A tryptophan on a strand of Drosophila melanogaster Spaetzle lay at the centre of the site, where loops from both chains of an antibody Fv met it. Every structure and binding outcome here is a computational prediction, and none came from an assay.

Target Spaetzle domain: FLCRSIRKLVYPKKGLRADDTWQLIVNNDEYKQAIQIEECEGADQPCDFAANFPQSYNPICKQHYTQQTLASIKSDGELDVVQNSFKIPSCCKCA

Starting Fv: VH: QITLKESGPTLVKPTQTLTLTCTFSGFSLSRAFTSLSWIRQPPGKALEWLALIYFEGKKRNNPSLKSRLTVTKDTSKNQVVLTMTNMDPVDTATYYCARSYDTMKLDYWGQGTLVTVSS VL: DIQMTQSPSSLSTSVGDRVTITCRASQGILEFLAWYQQKPGKAPKLLIYEADTLESGVASRFSGSGSGTDFTFTISSLQPEDVATYFCQQAQSLPLTFGQGTKLEIK

Computed backbone of the complex, before any changes:
Amino acid sequence: FLCRSIRKLVYPKKGLRADDTWQLIVNNDEYKQAIQIEECEGADQPCDFAANFPQSYNPICKQHYTQQTLASIKSDGELDVVQNSFKIPSCCKCA
Amino acid sequence: QITLKESGPTLVKPTQTLTLTCTFSGFSLSRAFTSLSWIRQPPGKALEWLALIYFEGKKRNNPSLKSRLTVTKDTSKNQVVLTMTNMDPVDTATYYCARSYDTMKLDYWGQGTLVTVSS
Amino acid sequence: DIQMTQSPSSLSTSVGDRVTITCRASQGILEFLAWYQQKPGKAPKLLIYEADTLESGVASRFSGSGSGTDFTFTISSLQPEDVATYFCQQAQSLPLTFGQGTKLEIK
Repeated sequence: FLCRSIRKLVYPKKGLRADDTWQLIVNNDEYKQAIQIEECEGADQPCDFAANFPQSYNPICKQHYTQQTLASIKSDGELDVVQNSFKIPSCCKCA
Repeated sequence: QITLKESGPTLVKPTQTLTLTCTFSGFSLSRAFTSLSWIRQPPGKALEWLALIYFEGKKRNNPSLKSRLTVTKDTSKNQVVLTMTNMDPVDTATYYCARSYDTMKLDYWGQGTLVTVSS
Repeated sequence: DIQMTQSPSSLSTSVGDRVTITCRASQGILEFLAWYQQKPGKAPKLLIYEADTLESGVASRFSGSGSGTDFTFTISSLQPEDVATYFCQQAQSLPLTFGQGTKLEIK
């Protein structure tokens, strides 16, 4: 692997939307929303095997994100469940 | 140990451009849900958020100051730079950089730098 | 923009007294509220985040409660070193906004 990463299964209770708003995600004993994430171990660090690259080419490990729709709680304390799209760490790539 | 420190001029004339640098250590600005904000506080007044840069490099400016602000980062130097154009005496304030992680609470702050705008 | 209104604007009380400061958001922010202490000439220090969670290293006499729009900050027994200005901040969305502050003094 050119970039080391950790994959894990998480049950997030909060997330960040594309409009820069934090919201609560439904995850409790009765309703579970599991998300697989992948996080770089060394984001913005040089890729592994750098000696095999041309001298003028210095790629780094980049954390990538995807949008995922999850059931969430409305703001202002209402109990209504709505669907929201949240930013999720998805993979780690050499670029 | 997480630290942040602001540097730049302490006296600026009206209409000039202010450039402030935040030098940080002990954390990665590329960690998911990390951001670095610029905040100011005029003498005796409330804090005002100016701008931030997110972990993935996206930038956001306070709409009240929109075109006056530019935020950039230099990851090789662990620095974030604020540029603010067309300074006016009302912009006299202590300027802080501060870190957020997870939500937008500001858990680590620099010591601040007082910037005075006068003729 | 979410406006944060703090009350009272200033407060003078005695060592050992219970201190209560309130903060109201102009719209619901769930639990995404932080409280800061600021002493003269110093940067703010985070005390409480997510309305009721004490930041590491902060004395247990500080506490917070609330959700939605109405939030309360409490010092259970005022100490001399607690003389400062206290601010709330909504931490849910941009632009970040702060209360105007409560100046706390000892009689």

Numbering is sequential along each chain, not by an antibody scheme. Besides W22, the target offered nonpolar surface at L16, L24 and Y65, and charges at K14, D20, D44 and K87.

Predicted binding by the heavy-chain S30W/Y54I/T103A mutant resembled that of the starting design, which remained the running best. W30 kept the serine's hydrogen bond to target D44 and added packing against I60 and K62. However, I54 gave up a hydrogen bond to target D20, and A103 no longer reached K14. Gains and losses may have cancelled.

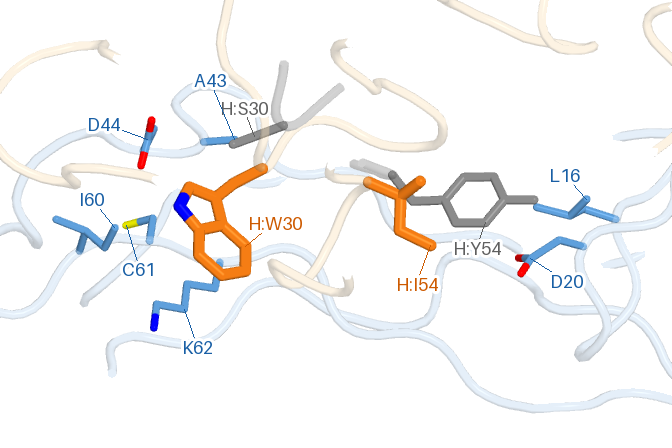
Heavy-chain S30W and Y54I, with old side chains gray, new ones orange, and target residues including D20, D44, I60 and K62 blue. Dashes in these pictures mark polar contacts in a single prediction; only those that persist from model to model count as bonds in the text.

The mutant combining heavy-chain S30K with light-chain F32H/L94Y, modelled with the target, seemed a far weaker binder. Originally, S30 had bonded to target D44, F32 had lain against K14, W22, Q23 and L24, and L94 had touched D20. No reliable pose emerged, so the new contacts were unknown, and no single edit could be blamed.

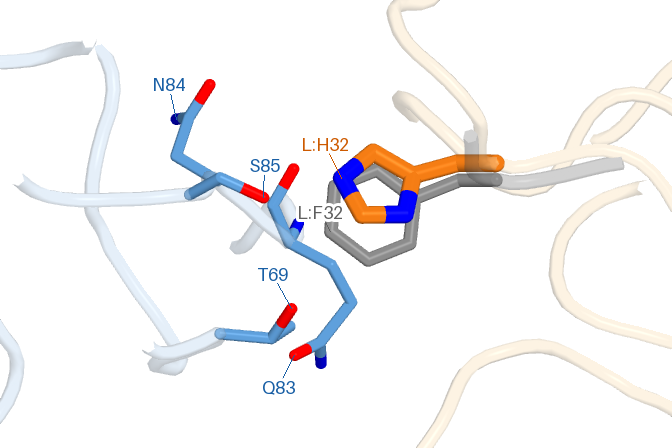
Light-chain F32H, with the old binder laid onto the new pose, near target T69, Q83, N84 and S85.

Relative to the running best, heavy-chain A32P was predicted to bind better, and it was carried forward. In CDR-H1, alanine had touched only target Y65, whereas proline also met E39, Q63 and P89. Its ring probably filled this space more fully and may have stiffened the loop.

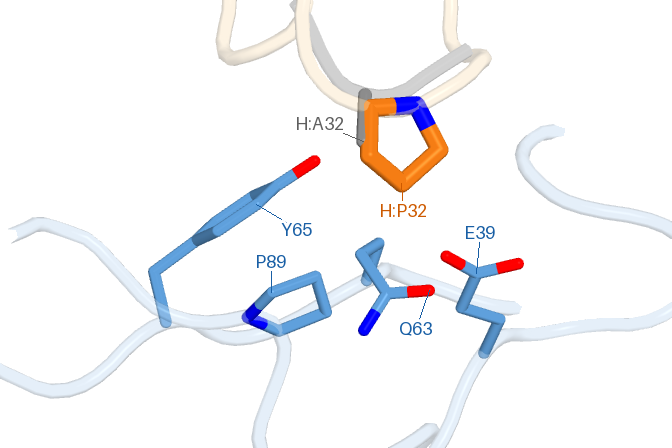
Heavy-chain A32P among target E39, Q63, Y65 and P89.

Computed binding by heavy-chain M104I trailed far behind that of the running best. Both side chains rested on target W22 from CDR-H3, so that contact did not explain the drop. Isoleucine branches near the backbone and may have disturbed neighbouring loops, since heavy-chain F33 lost contact with target L16 and K87.

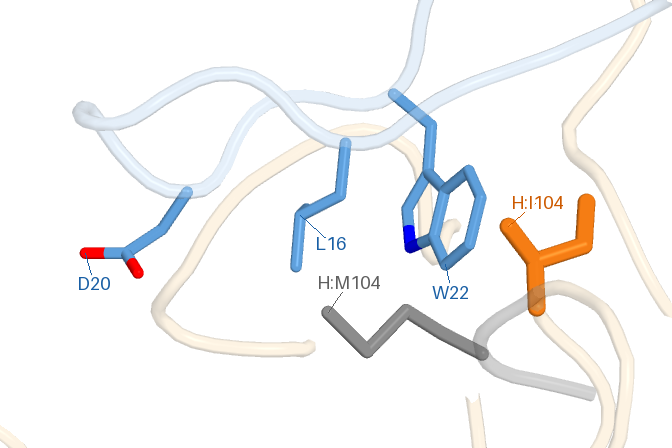
Heavy-chain M104I beside target L16, D20 and W22.

The heavy-chain M104N mutant, as modelled, seemed no different as a binder and was not kept. Asparagine only grazed target W22, suggesting that methionine's packing there was dispensable, although a new salt bridge from heavy-chain K73 to target D44 may have compensated.

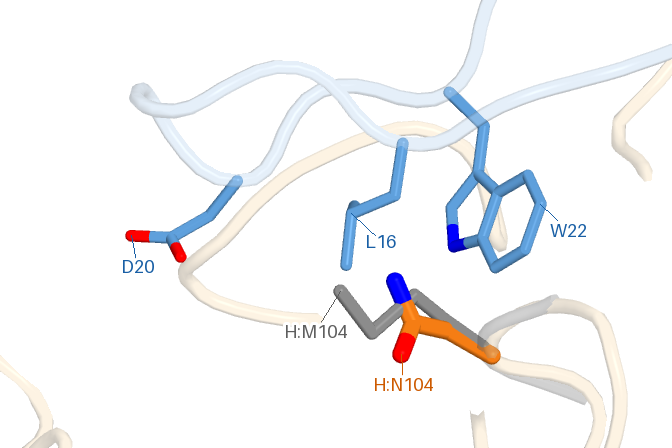
Heavy-chain M104N beside target L16, D20 and W22.

Against the running best, heavy-chain T103V was predicted to bind worse. Valine, similar in shape to threonine, kept the contacts with target K14 and W22, but neighbouring heavy-chain M104 slipped off W22. The missing hydroxyl may have helped position CDR-H3.

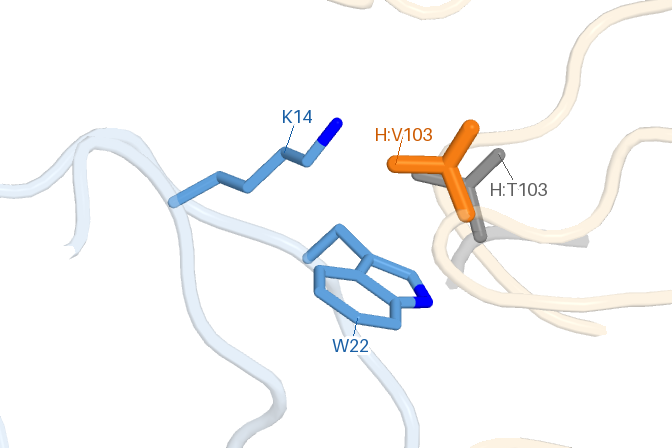
Heavy-chain T103V with target K14 and W22.

Predicted binding by heavy-chain F55Y/R60S with light-chain Q92H fell far below that of the running best. Y55 kept target Y65 but lost L16 and K87, and the short, neutral S60 could not replace arginine's salt bridge to target D20. H92 retained the hydrogen bonds to target W22 and added one to S75, but stopped packing against the tryptophan. Any of these losses could have contributed.

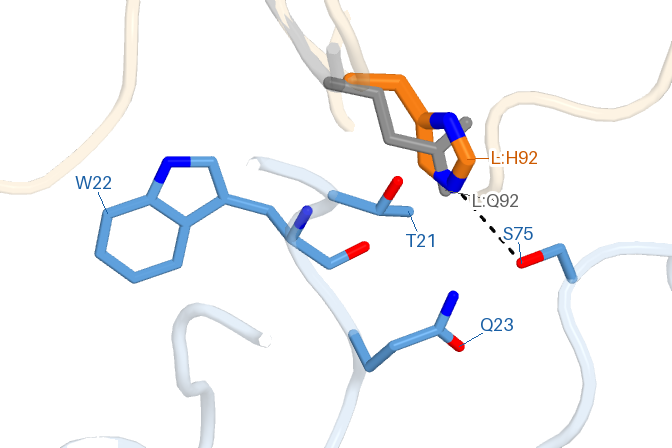
Light-chain Q92H with target T21, W22, Q23 and S75.

In the modelled complex, heavy-chain R60Y seemed to bind about equally well, and arginine stayed. Tyrosine still leaned on target D20, with a hydrogen bond replacing the salt bridge. A long, neutral donor could apparently serve this carboxylate too.

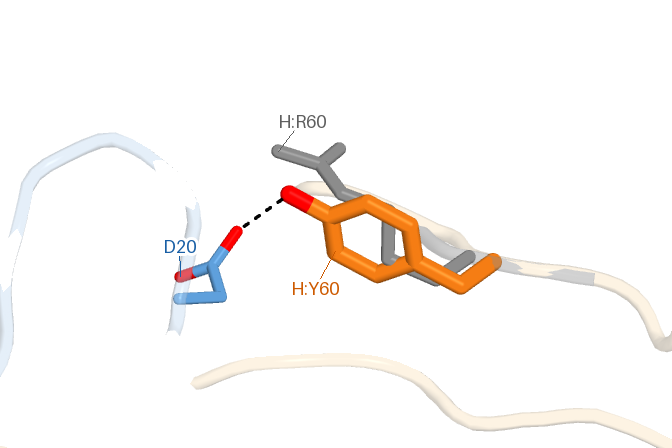
Heavy-chain R60Y beside target D20.

Relative to the running best, heavy-chain S30M was expected to bind worse. Methionine lay against target E41 and G42 but forfeited the hydrogen bond to D44, while heavy-chain P32 lost target Q63 and Y65. The serine's bond probably helped seat CDR-H1.

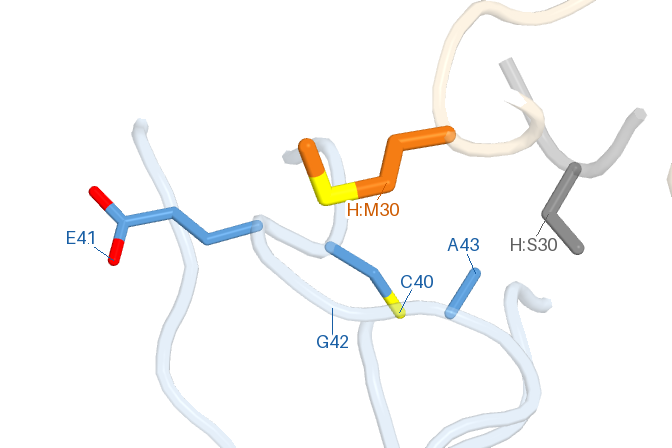
Heavy-chain S30M, with the old binder laid onto the new pose, near target C40, E41, G42 and A43.

Computed binding by heavy-chain M104Y slightly surpassed that of the running best, and the edit joined A32P. Tyrosine preserved the contact with target W22, packed against D20 and hydrogen-bonded to the D20 backbone. A flat ring tipped with a hydroxyl plausibly suited this partly aromatic, partly polar patch.

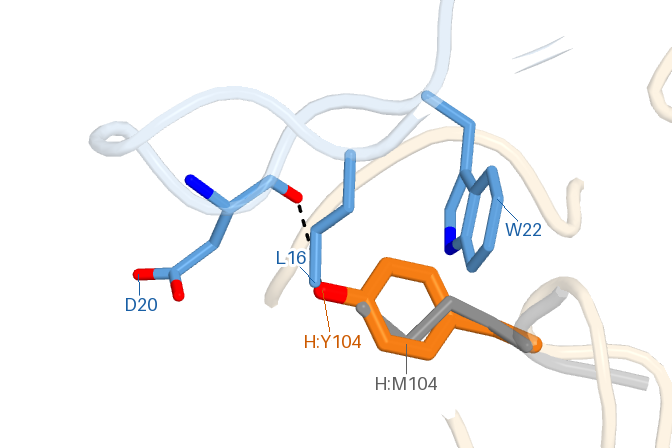
Heavy-chain M104Y beside target L16, D20 and W22.

The light-chain F32N mutant, modelled with the target, appeared a much weaker binder. Phenylalanine in CDR-L1 had spanned target K14, W22, Q23 and L24, and with asparagine the Fv could not be placed with confidence. A small amide presumably could not replace that broad nonpolar face.

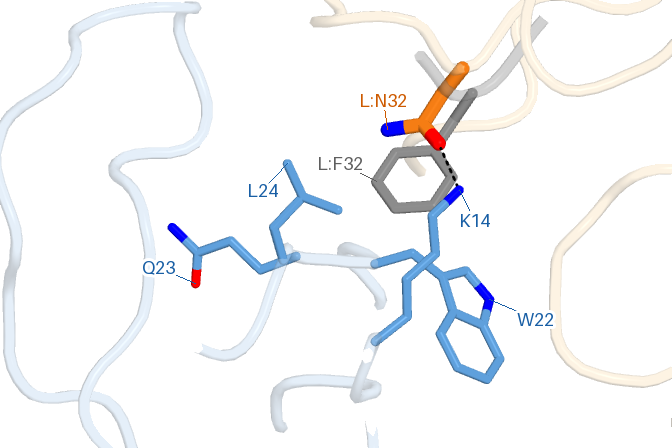
Light-chain F32N with target K14, W22, Q23 and L24.

Compared with the running best, heavy-chain S30W/R60K with light-chain F32L was predicted to bind worse. K60 preserved the salt bridge to target D20. This time W30 lacked the hydrogen bond to target D44, lying instead on C40, E41 and A43, and L32 touched only target K14. These losses were likely causes, though their effects could not be separated.

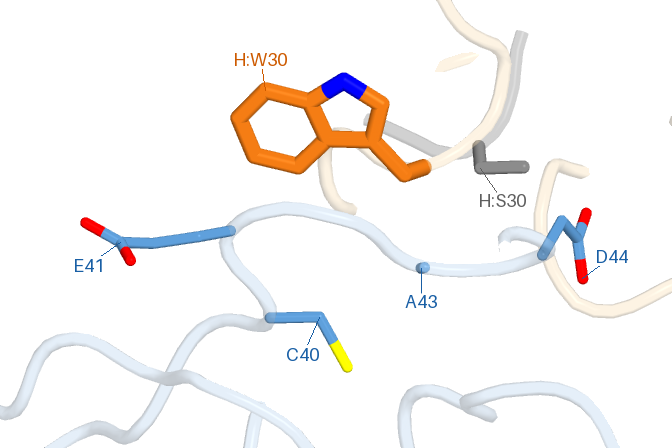
Heavy-chain S30W near target C40, E41, A43 and D44.

Predicted binding by light-chain S93T resembled that of the running best, so serine remained in CDR-L3. Threonine still touched target T21 and added hydrogen bonds to it and to the D20 backbone. New bonds often merely replace those made with water, which may explain the lack of benefit.

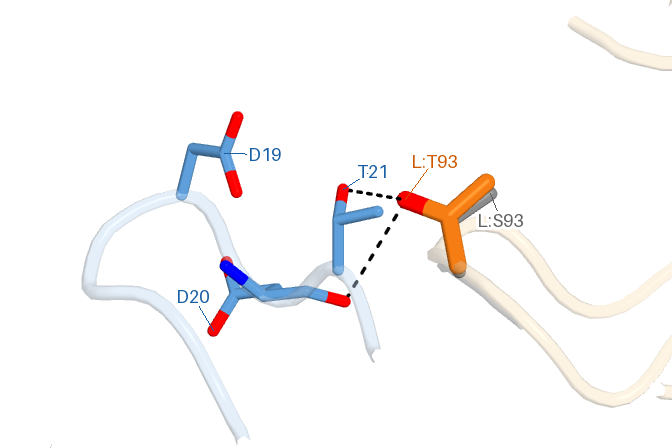
Light-chain S93T beside target D19, D20 and T21.

The mutant pairing heavy-chain Y54H/E56D with light-chain E31I seemed, as modelled, a slightly stronger binder and became the running best. In CDR-H2, H54 kept the hydrogen bond to target D20 without tyrosine's packing, and D56 kept the salt bridge to target K87 but left Y65. I31 settled against target L24, which glutamate had scarcely reached. That nonpolar pairing may have helped, but none of these edits was tested alone.

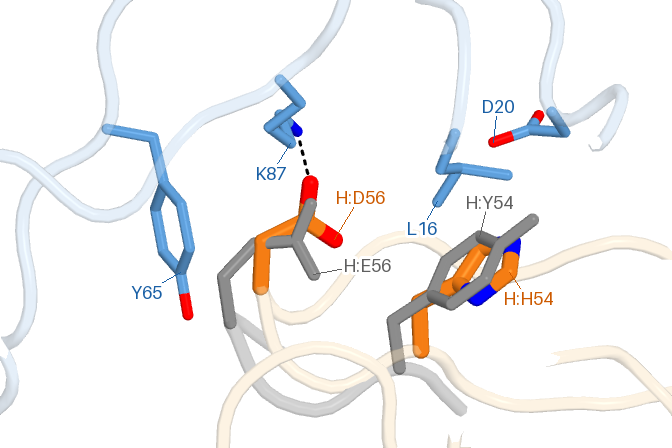
Heavy-chain E56D and Y54H with target L16, D20, Y65 and K87.

The best design overall carried heavy-chain A32P/Y54H/E56D/M104Y and light-chain E31I, and was predicted to bind far better than the starting Fv.

Final Fv: VH: QITLKESGPTLVKPTQTLTLTCTFSGFSLSRPFTSLSWIRQPPGKALEWLALIHFDGKKRNNPSLKSRLTVTKDTSKNQVVLTMTNMDPVDTATYYCARSYDTYKLDYWGQGTLVTVSS VL: DIQMTQSPSSLSTSVGDRVTITCRASQGILIFLAWYQQKPGKAPKLLIYEADTLESGVASRFSGSGSGTDFTFTISSLQPEDVATYFCQQAQSLPLTFGQGTKLEIK

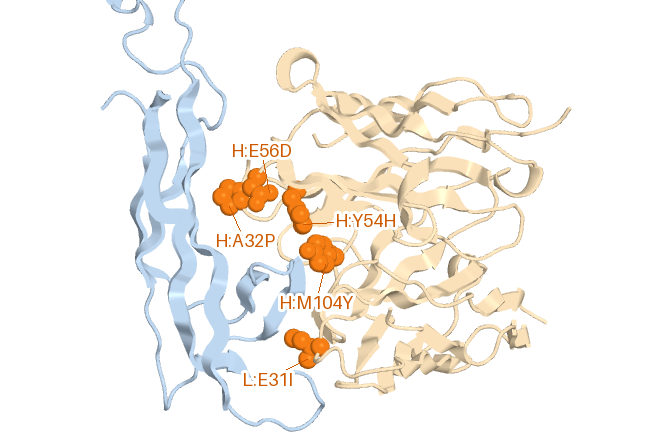
The whole final complex, with the target pale blue, the binder pale orange, and side chains that differ from the start as orange spheres.

The predictions favored a binder that surrounded target W22 with aromatic rings at light-chain 32 and heavy-chain 33 and 104, while light-chain Q92 bonded to its backbone. They favored proline at heavy-chain 32 against target Y65 and P89, a hydrogen-bond donor at heavy-chain 30 for target D44, and threonine over valine at heavy-chain 103. Target D20 accepted a charged or neutral donor at heavy-chain 60. The best design also met target K14 and K87 with acidic side chains and L24 with nonpolar light-chain I31, though these contributions were not isolated. The edits to avoid were those that removed the light-chain F32 ring, put isoleucine at heavy-chain 104, or traded the bond to target D44 for bulk.